The target was a DUF1835 domain-containing protein from Paenibacillus.

Target sequence: MDTHIHILCGDSFGGSVKQVLKEFGWTDTHKLIILRENYAIGPLEQLDTPVGRKLRSDWFRQNITENYNVSYDCEEEYTELLDNLEQISAQAKIIIWTGSNASEQAGLRLAVHLLGNRQNEIIVCDACAICEELFNRPDAYINYYHSGEIPSDKLREALLRISDGSRLTAVDIARLSQEWKEITRQSSVLRIWHEDIVLEVPADYYDSYLLEKLDSLQPPPGDDGFLKSARLVGEALGYCEQYVGDAYFEYRVRELIYSGVLEIKGVPTAMRFYSIRRRKG

Starting binder sequence: MERDEGDIFREAYAEGLPLAEAIDPDLSPDALADLARARLREPSREGTLREQVDVLVAAVVAEVRDRR

In silico complex, binder last:
Amino acid sequence: MDTHIHILCGDSFGGSVKQVLKEFGWTDTHKLIILRENYAIGPLEQLDTPVGRKLRSDWFRQNITENYNVSYDCEEEYTELLDNLEQISAQAKIIIWTGSNASEQAGLRLAVHLLGNRQNEIIVCDACAICEELFNRPDAYINYYHSGEIPSDKLREALLRISDGSRLTAVDIARLSQEWKEITRQSSVLRIWHEDIVLEVPADYYDSYLLEKLDSLQPPPGDDGFLKSARLVGEALGYCEQYVGDAYFEYRVRELIYSGVLEIKGVPTAMRFYSIRRRKG
Amino acid sequence: MERDEGDIFREAYAEGLPLAEAIDPDLSPDALADLARARLREPSREGTLREQVDVLVAAVVAEVRDRR
């Protein structure tokens, strides 16, 4: 019988948790439900309806390079999530893992909303915060921006501290569910985590950041100022203080090409196949 | 991320993309970025920027193989 159900965001984090559960010998009693989508990006408008889920599917197909999500279907992901949540035993303790980023905070709110009036104990844990508390020292300081970047050896210690997490009250559950409803009224395709709010921002919020990072990079000699787009995206990922994901930055690079701000060399089928520079004149 | 660390990550991410795709075409670039960050933040790296990039790429590629 399942005693613990871990609800978490992302295949990277899910894979690491699976590994730790196996090492602890807990796989018979601890199970995972993985929210595989990145909720920082793409439409969330009316997501709890088929219309909103179609909007999100269409947006990804139209705007995110095929390499990132060849077979994505929001309706299938949502249906699978509902089926998995329905199967949770009434006696299981529910652990929801979150982090200080828009994707995991939206995932927390979605999970609480979909759990509805279930009577299970719900504990919220922040693996990044736990690892920062346990392992940061004055001479070795790390900020984790999402749970997927935590190495599995450090994650072991976070899993041993789930009993220290925040138990949700009925007031917390009502608040988080209402905040999910508010998120589904947003019309933006981009969100950030700001001052305890999943805050919608314009689609081009990172465009000036991307251009600043492009200008800070030195193109290789002999390439007429062109730089591989993957190097720009990697630069953006390395220094961004929000978890957004590389697919969104690559999408904005292509939008900057299409608007004439950047020039392209190559074919934009994936970020490894094209180079960019500022358009001259 | 500190300047030298950011340079290593950027280059390892960019160089690792085609290698990871050859091993596991279903692996998302976000997953590659997560693996690179996790390995970059392990203690103690030495050598030139190029040497550190090569080590990180090799470690990430090996992990992609192991998770396949």
């Amino acid at each position: 019988m399942d005693t613990h159900i871990h609800i978490l965001c992302g295949d990277s984090f899910g894979g690491s948790v699976k590994q730790v559960l196996k090492e602890f010998g807990w796989t018979d009693t601890h199970k995972l439900i993985i929210l595989r989508e990145n909720y920082a990006i793409g439409p969330l408008e009316q997501l709890d309806t088929p219309v909103g889920r179609k909007l999100r599917s269409d947006w990804f197909r139209q705007n995110i390079t095929e390499n990132y999500n060849v077979s994505y279907d929001c309706e299938e992901e949502y249906t699978e999530l509902l089926d998995n949540l329905e199967q949770i035993s009434a006696q299981a303790k529910i652990i929801i893992w979150t982090g200080s980023n828009a994707s995991e905070q939206a995932g927390l709110r979605l999970a609480v909303h979909l759990l509805g009036n279930r009577q299970n104990e719900i504990i919220v844990c922040d693996a990044c915060a736990i690892c920062e508390e346990l392992f940061n020292r004055p001479d070795a300081y790390i900020n984790y921006y999402h749970s997927g970047e935590i190495p599995s050896d450090k994650l072991r210690e976070a899993l041993l501290r789930i009993s220290d997490g925040s138990r949700l009250t009925a007031v917390d559950i009502a608040r988080l569910s209402q905040e999910w409803k508010e998120i589904t009224r947003q019309s933006s395709v981009l969100r950030i985590w700001h001052e305890d709010i999943v805050l919608e921002v314009p689609a081009d919020y990172y465009d000036s950041y991307l251009l600043e990072k492009l200008d800070s990079l030195q193109p290789p000699p002999g390439d007429d100022g062109f730089l591989k787009s993957a190097r720009l995206v990697g630069e953006a990922l390395g220094y961004c203080e929000q978890y957004v994901g590389d697919a969104y930055f690559e999408y904005r690079v292509r939008e900057l090409i299409y608007s004439g701000v950047l020039e392209i060399k190559g074919v934009p089928t994936a970020m490894r196949f094209y180079s960019i520079r500022r358009r001259k004149g | 991320m500190e300047r030298d660390e950011g340079d290593i990550f950027r280059e390892a991410y960019a160089e690792g993309l085609p290698l990871a795709e050859a091993i596991d075409p279903d692996l998302s670039p976000d997953a590659l970025a997560d693996l690179a960050r996790a390995r970059l933040r392990e203690p103690s790296r030495e050598g030139t920027l190029r040497e550190q990039v090569d080590v990180l790429v090799a470690a990430v590629v090996a992990e992609v193989r192991d998770r396949r």

All structures and binding effects were predicted rather than measured, and may be mistaken.

## Round 1: Arg37 and Ala38

Mutating the binder's Arg37 to Val and Ala38 to Ser was predicted to be strongly deleterious relative to the starting baseline. In helix 2, Arg37 had formed a salt bridge with target Glu149 and a hydrogen bond to the backbone of target Leu237, while Ala38 rested against target Pro151. The variant could not be placed reliably. Valine cannot supply those polar interactions, although the serine may also have contributed.

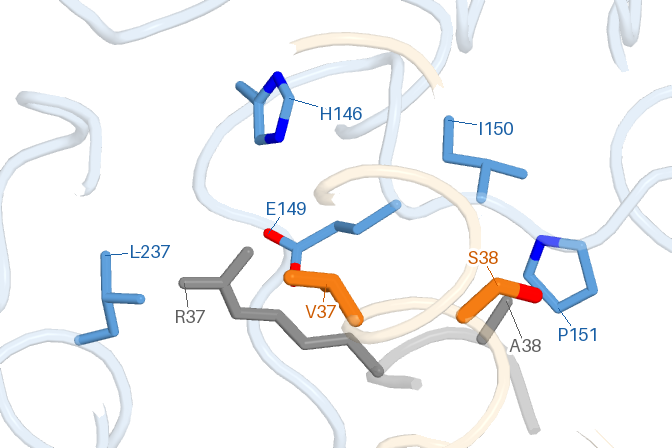
Arg37 to Val and Ala38 to Ser overlaid on the baseline pose near target Glu149, Pro151 and Leu237, with old side chains gray, new ones orange and target residues blue. Each close-up shows one of several predicted models, with close polar atoms joined by dashes; some don't hold up in repeat predictions, and the text doesn't count them.

## Round 2: Arg37

With Arg37 to Glu alone, computed binding went down sharply, and no dependable pose emerged. The mutation put a negative charge where a positive one had paired with target Glu149, probably turning attraction into repulsion. Arg37 was retained.

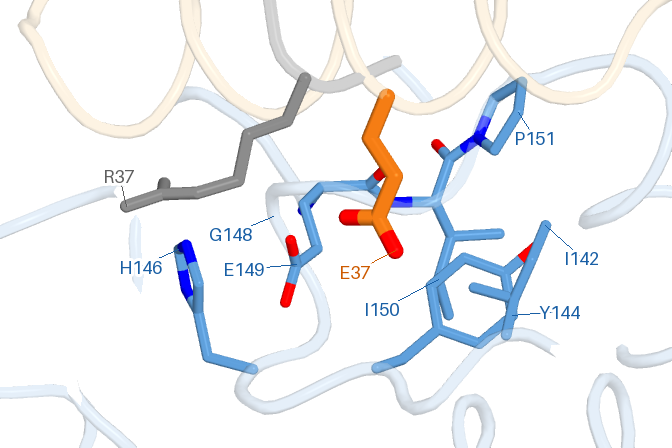
Arg37 to Glu overlaid on the baseline pose near target His146 and Glu149.

## Round 3: Tyr13

The predicted effect of Tyr13 to Lys, in helix 1, was strongly negative. The tyrosine had lain against target Val233, Gly234, Leu237 and Met271 and hydrogen-bonded to target Asp246. Lysine might in principle pair with that aspartate, but the variant's placement was uncertain, suggesting that a flexible, charged chain was a poor substitute for the broad aromatic ring.

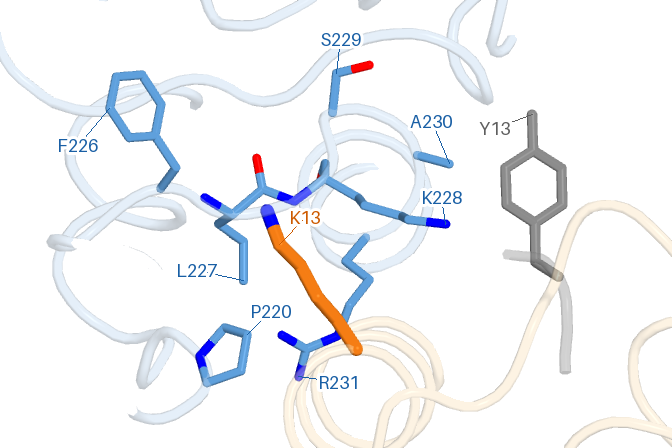
Tyr13 to Lys overlaid on the baseline pose, with target Phe226, Ala230 and Arg231.

## Round 4: Asp7 and Arg41

Asp7 to Ser together with Arg41 to Val was predicted to be deleterious. In helix 1, serine removed a negative charge near target Glu235 but only grazed target Tyr239. In helix 2, valine preserved the contact with target Ile142 but gave up the salt bridge to target Glu149. That loss plausibly outweighed any relief of repulsion, though neither mutation was tested separately.

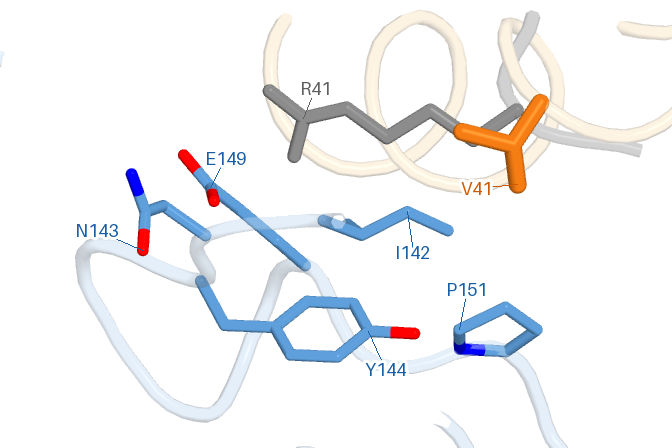
Arg41 to Val beside target Ile142 and Glu149.

## Round 5: Tyr13 and Pro29

When Tyr13 to Asn was paired with Pro29 to Leu, computed binding fell steeply. The complex was too uncertain to define new contacts. Asparagine is probably too short and polar to cover the target surface around Leu237 and Met271, consistent with the need for a ring inferred in round 3. Replacing Pro29, which had touched target Tyr68 from helix 2, may have added to the cost.

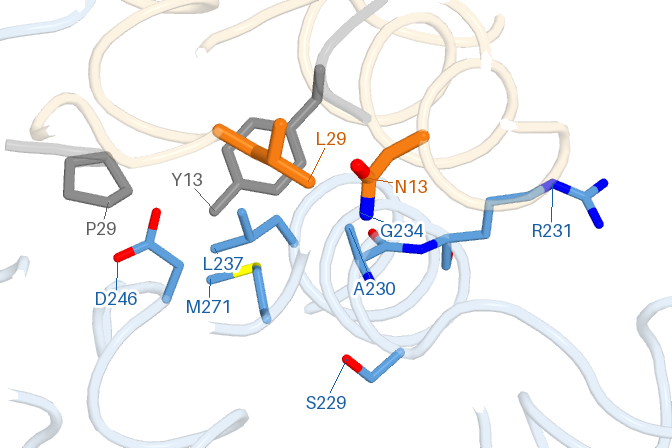
Tyr13 to Asn and Pro29 to Leu overlaid on the baseline pose, with target Leu237, Asp246 and Met271.

## Round 6: Ala14

Ala14 to Glu was predicted to be strongly beneficial. This helix 1 alanine had sat against target Ala230 and Arg231. Glutamate stayed in contact with Arg231 and added a salt bridge to it, joining the binder's Glu11. The charge pairing apparently more than repaid the loss of the Ala230 contact and of packing between binder Phe9 and target Gly234. This variant became the baseline.

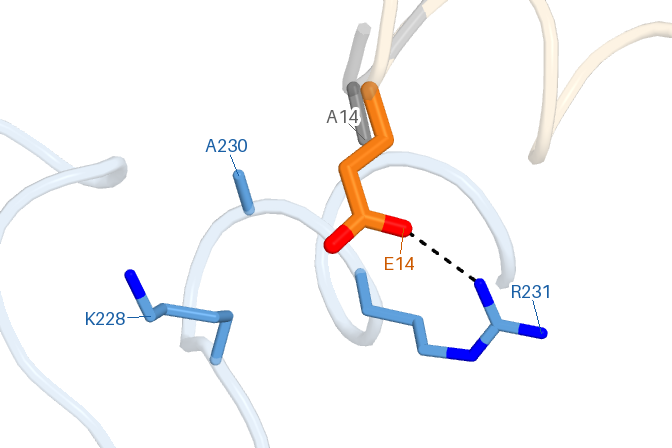
Ala14 to Glu beside target Lys228, Ala230 and Arg231.

## Round 7: Pro25

Pro25 to Leu had a strongly negative predicted effect and left the binder without a reliable pose. This loop residue had made no persistent contact with the target, so the contacts did not explain the result. Proline restricts the backbone and may have helped to position the binder's helices.

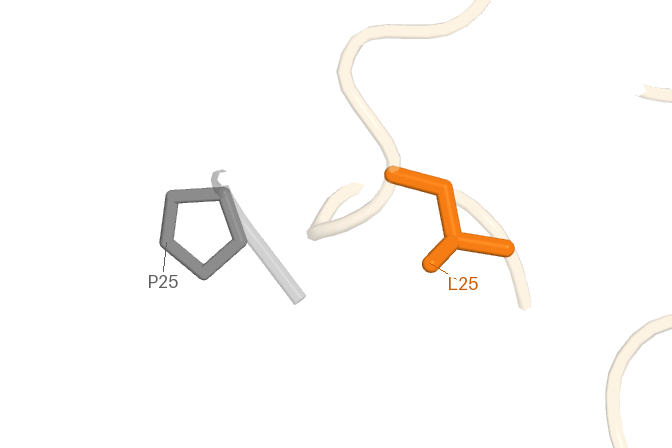
Pro25 to Leu overlaid on the baseline pose, with no target residue near enough to draw.

## Round 8: Asp7 and Arg10

Combining Asp7 to Leu with Arg10 to Gln sent computed binding far down. In the baseline, Asp7 hydrogen-bonded to target Tyr239, while Arg10, also in helix 1, lay across target Leu217, Arg231 and Gly234 and formed a salt bridge with target Glu235. The variant had no trustworthy placement. Glutamine lacks arginine's charge and reach, and leucine's side chain cannot hydrogen-bond, so either could have been responsible.

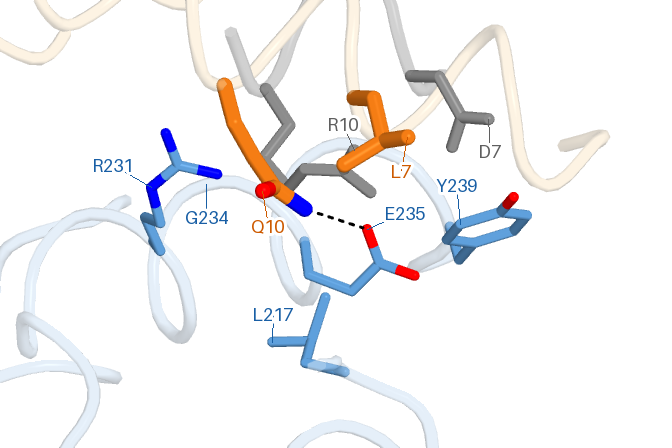
Arg10 to Gln and Asp7 to Leu near target Leu217, Glu235 and Tyr239.

## Round 9: Glu14 and Asp34

Glu14 to Ala with Asp34 to Glu was predicted to be highly deleterious. Alanine surrendered the salt bridge to target Arg231, a likely cost given round 6. In helix 2, the longer Glu34 kept a hydrogen bond to target Ser12 but exchanged target His146 for Tyr243. Other hydrogen bonds shifted too, with binder Asp7 releasing target Tyr239 and binder Asp30 engaging target Tyr243. The share due to Glu34 remained unclear.

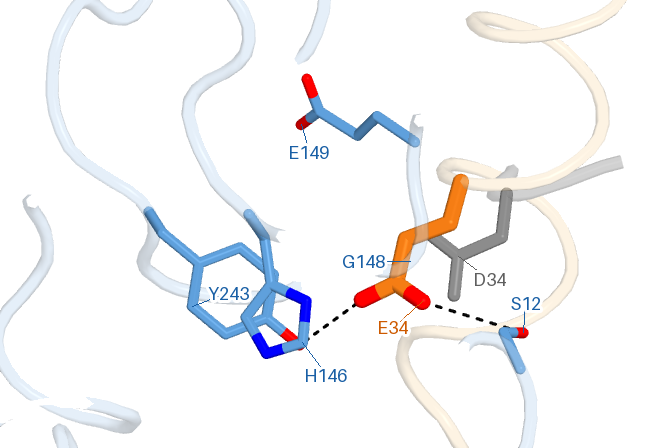
Asp34 to Glu among target Ser12, His146 and Tyr243.

## Round 10: Glu11 and Glu14

For Glu11 to Ala plus Glu14 to Ala, the predicted effect was strongly negative. Both glutamates had paired with target Arg231, and without them the binder found no convincing pose. The result supported a need for negative charge here, without isolating the contribution of Glu11.

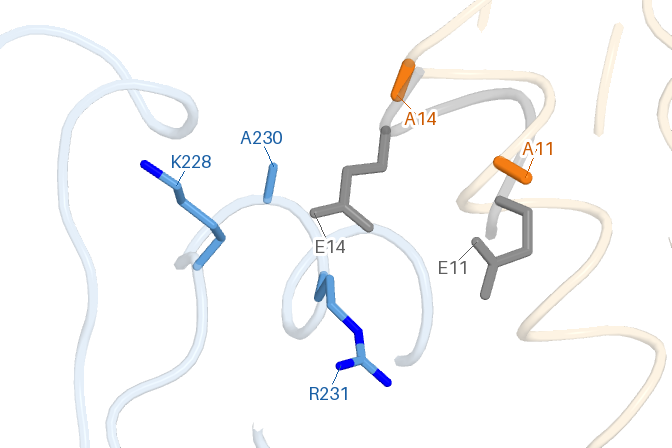
Glu11 to Ala and Glu14 to Ala near target Lys228, Ala230 and Arg231.

## Round 11: Arg3

Arg3 to Ile was predicted to be roughly neutral. From the N-terminal loop, arginine had formed a salt bridge with target Glu235 and hydrogen-bonded to target Tyr239. Isoleucine made no lasting contact, and binder Met1 left target Gly238, but binder Asp4 took up hydrogen bonding and packing with Tyr239. An adaptable terminus may thus have compensated. The baseline kept Arg3.

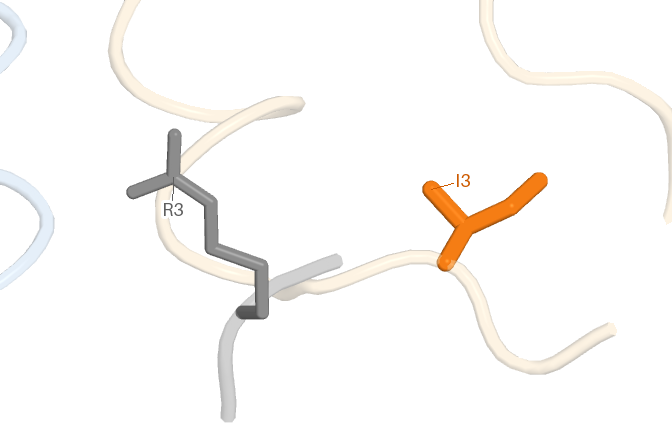
Arg3 to Ile, with the old binder overlaid on the new pose and no target residue near enough to draw.

## Round 12: Phe9

With Phe9 to Val, computed binding dropped greatly. The helix 1 ring had covered target Leu237 and Gly238, whereas valine reached only Gly238, which also lost its contact with binder Met1. Valine probably buried less of this nonpolar surface, and its branched side chain is also less suited to a helix.

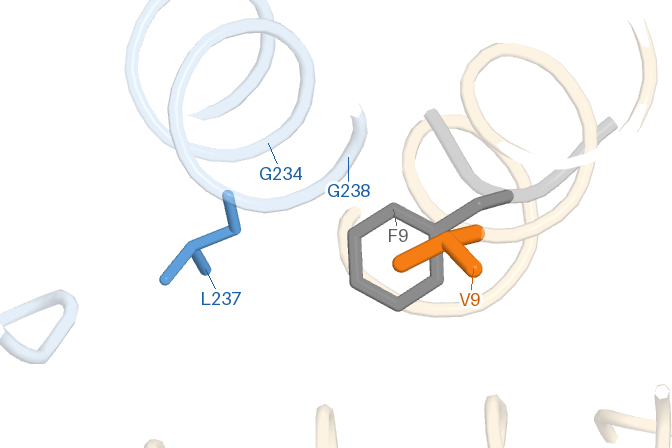
Phe9 to Val opposite target Gly234, Leu237 and Gly238.

## Round 13: Gly6 and Phe9

Gly6 to Tyr and Phe9 to Trp were together predicted to be severely deleterious. In helix 1, Gly6 had just brushed target Gly238 and Tyr239, beside the patch covered by Phe9. The larger side chains may have crowded the target helix, but the pose was too doubtful to confirm this or implicate either one.

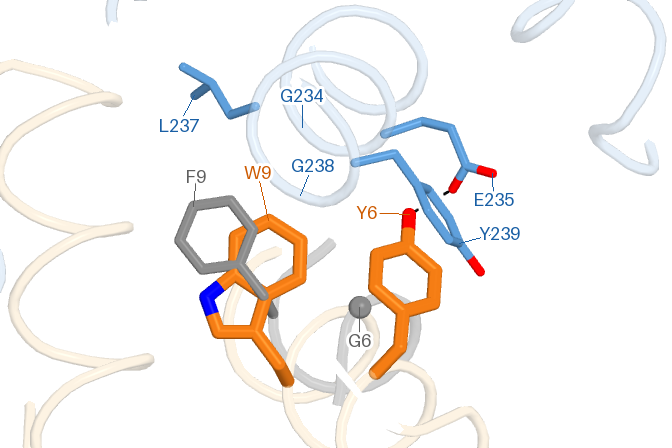
Gly6 to Tyr and Phe9 to Trp near target Leu237, Gly238 and Tyr239.

## Round 14: Glu2 and Pro29

With Glu2 to Leu and Pro29 to Thr, computed binding went up. Pro29 had leaned on target Met271 in the baseline, whereas threonine hydrogen-bonded to target Asn67 and Asp246. Binder Asp30 also gained a backbone hydrogen bond to Asn67, although it and Met1 lost some packing. In the terminal loop, Glu2 had only skimmed target Tyr239, and leucine held no steady contact.

Threonine offers a hydroxyl and a backbone NH that proline lacks, making it the likelier cause, though it was not tested alone. Both mutations entered the baseline.

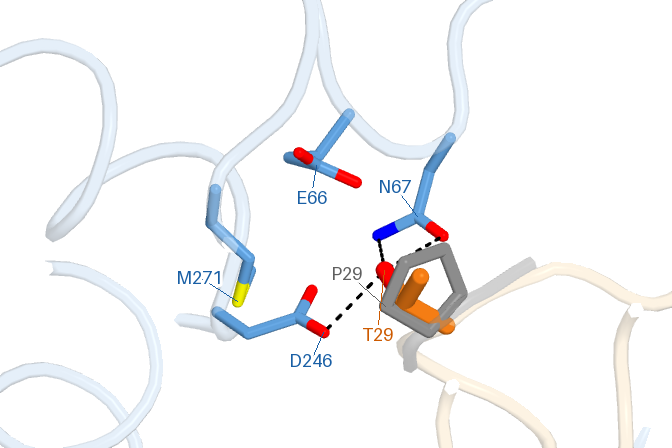
Pro29 to Thr among target Asn67, Asp246 and Met271.

## Round 15: Thr29 and Asp34

The predicted effect of Thr29 to Pro with Asp34 to Glu was strongly negative. Proline touched target Tyr68, but the hydrogen bonds from binder positions 29 and 30 to target Asn67 disappeared. Glu34 again traded target His146 for Tyr243. As in round 9, it accompanied a reversion, so its own effect could not be separated.

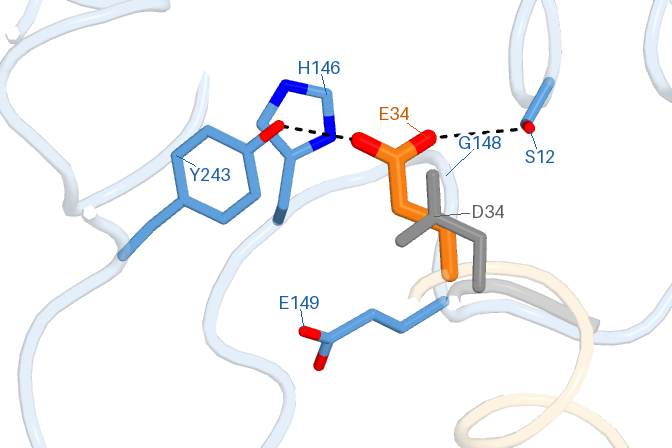
Asp34 to Glu near target Ser12, His146, Gly148 and Tyr243.

## Round 16: Asp7 and Asp30

Asp7 to Ala with Asp30 to Thr left computed binding about the same. Ala7 retained a backbone hydrogen bond to target Tyr239, and Thr30, in helix 2, hydrogen-bonded to target Asp246. Removing negative charges near target Glu235 and Asp246 may have helped, but the side-chain bond to Tyr239 was lost, and binder Ser28 and Thr29 rearranged their contacts around target Asn67. Gains and losses perhaps cancelled, and neither mutation was kept.

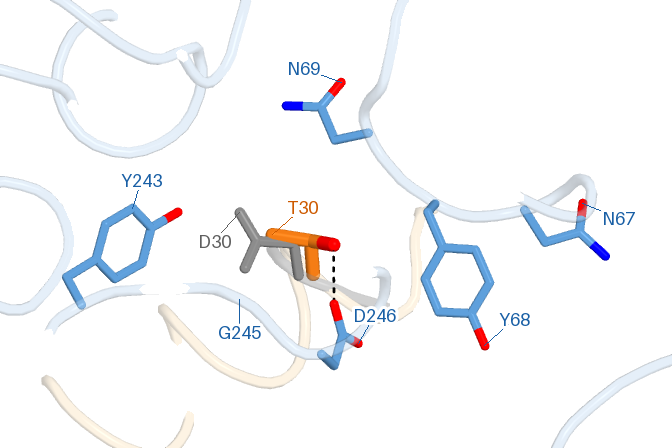
Asp30 to Thr near target Asn67, Tyr243 and Asp246.

## The final design

The best design came from round 14 and carried Glu2 to Leu, Ala14 to Glu and Pro29 to Thr. Its predicted binding was far better than that of the start, and its interface was modelled with confidence.

Final binder sequence: MLRDEGDIFREAYEEGLPLAEAIDPDLSTDALADLARARLREPSREGTLREQVDVLVAAVVAEVRDRR

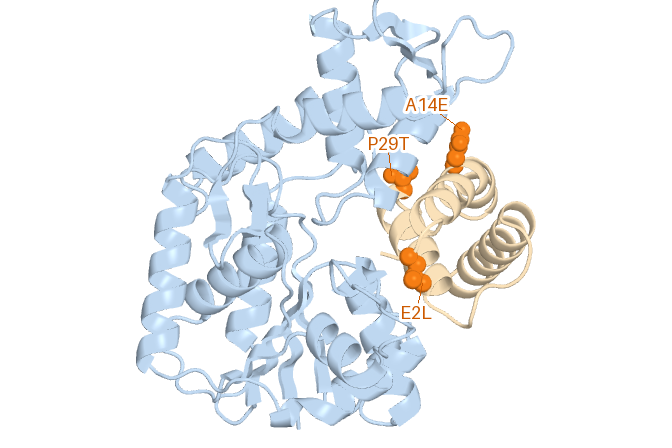
The whole final complex, with the target pale blue, the binder pale orange and side chains that differ from the start as orange spheres.

On binder helix 1, the predictions favored aromatic packing flanked by complementary charges: Phe9 and Tyr13 against the target surface around Leu237, Arg10 opposite target Glu235, and Glu11 and Glu14 facing target Arg231. Single mutations gave the clearest support for Phe9, Tyr13 and Glu14. On helix 2, the predictions favored Arg37, and probably Arg41, beside target Glu149. Paired mutations pointed more tentatively to a small hydrogen-bonding residue at position 29, near target Asn67, and to the short Asp34 between target Ser12 and His146.

Binder position 3 tolerated isoleucine, and positions 7 and 30 jointly tolerated small uncharged residues. The changes to avoid, according to the predictions, were removing the aromatic rings, removing or reversing the charges in the helical salt bridges, enlarging positions 6 and 9 together, and replacing the loop's Pro25 with leucine.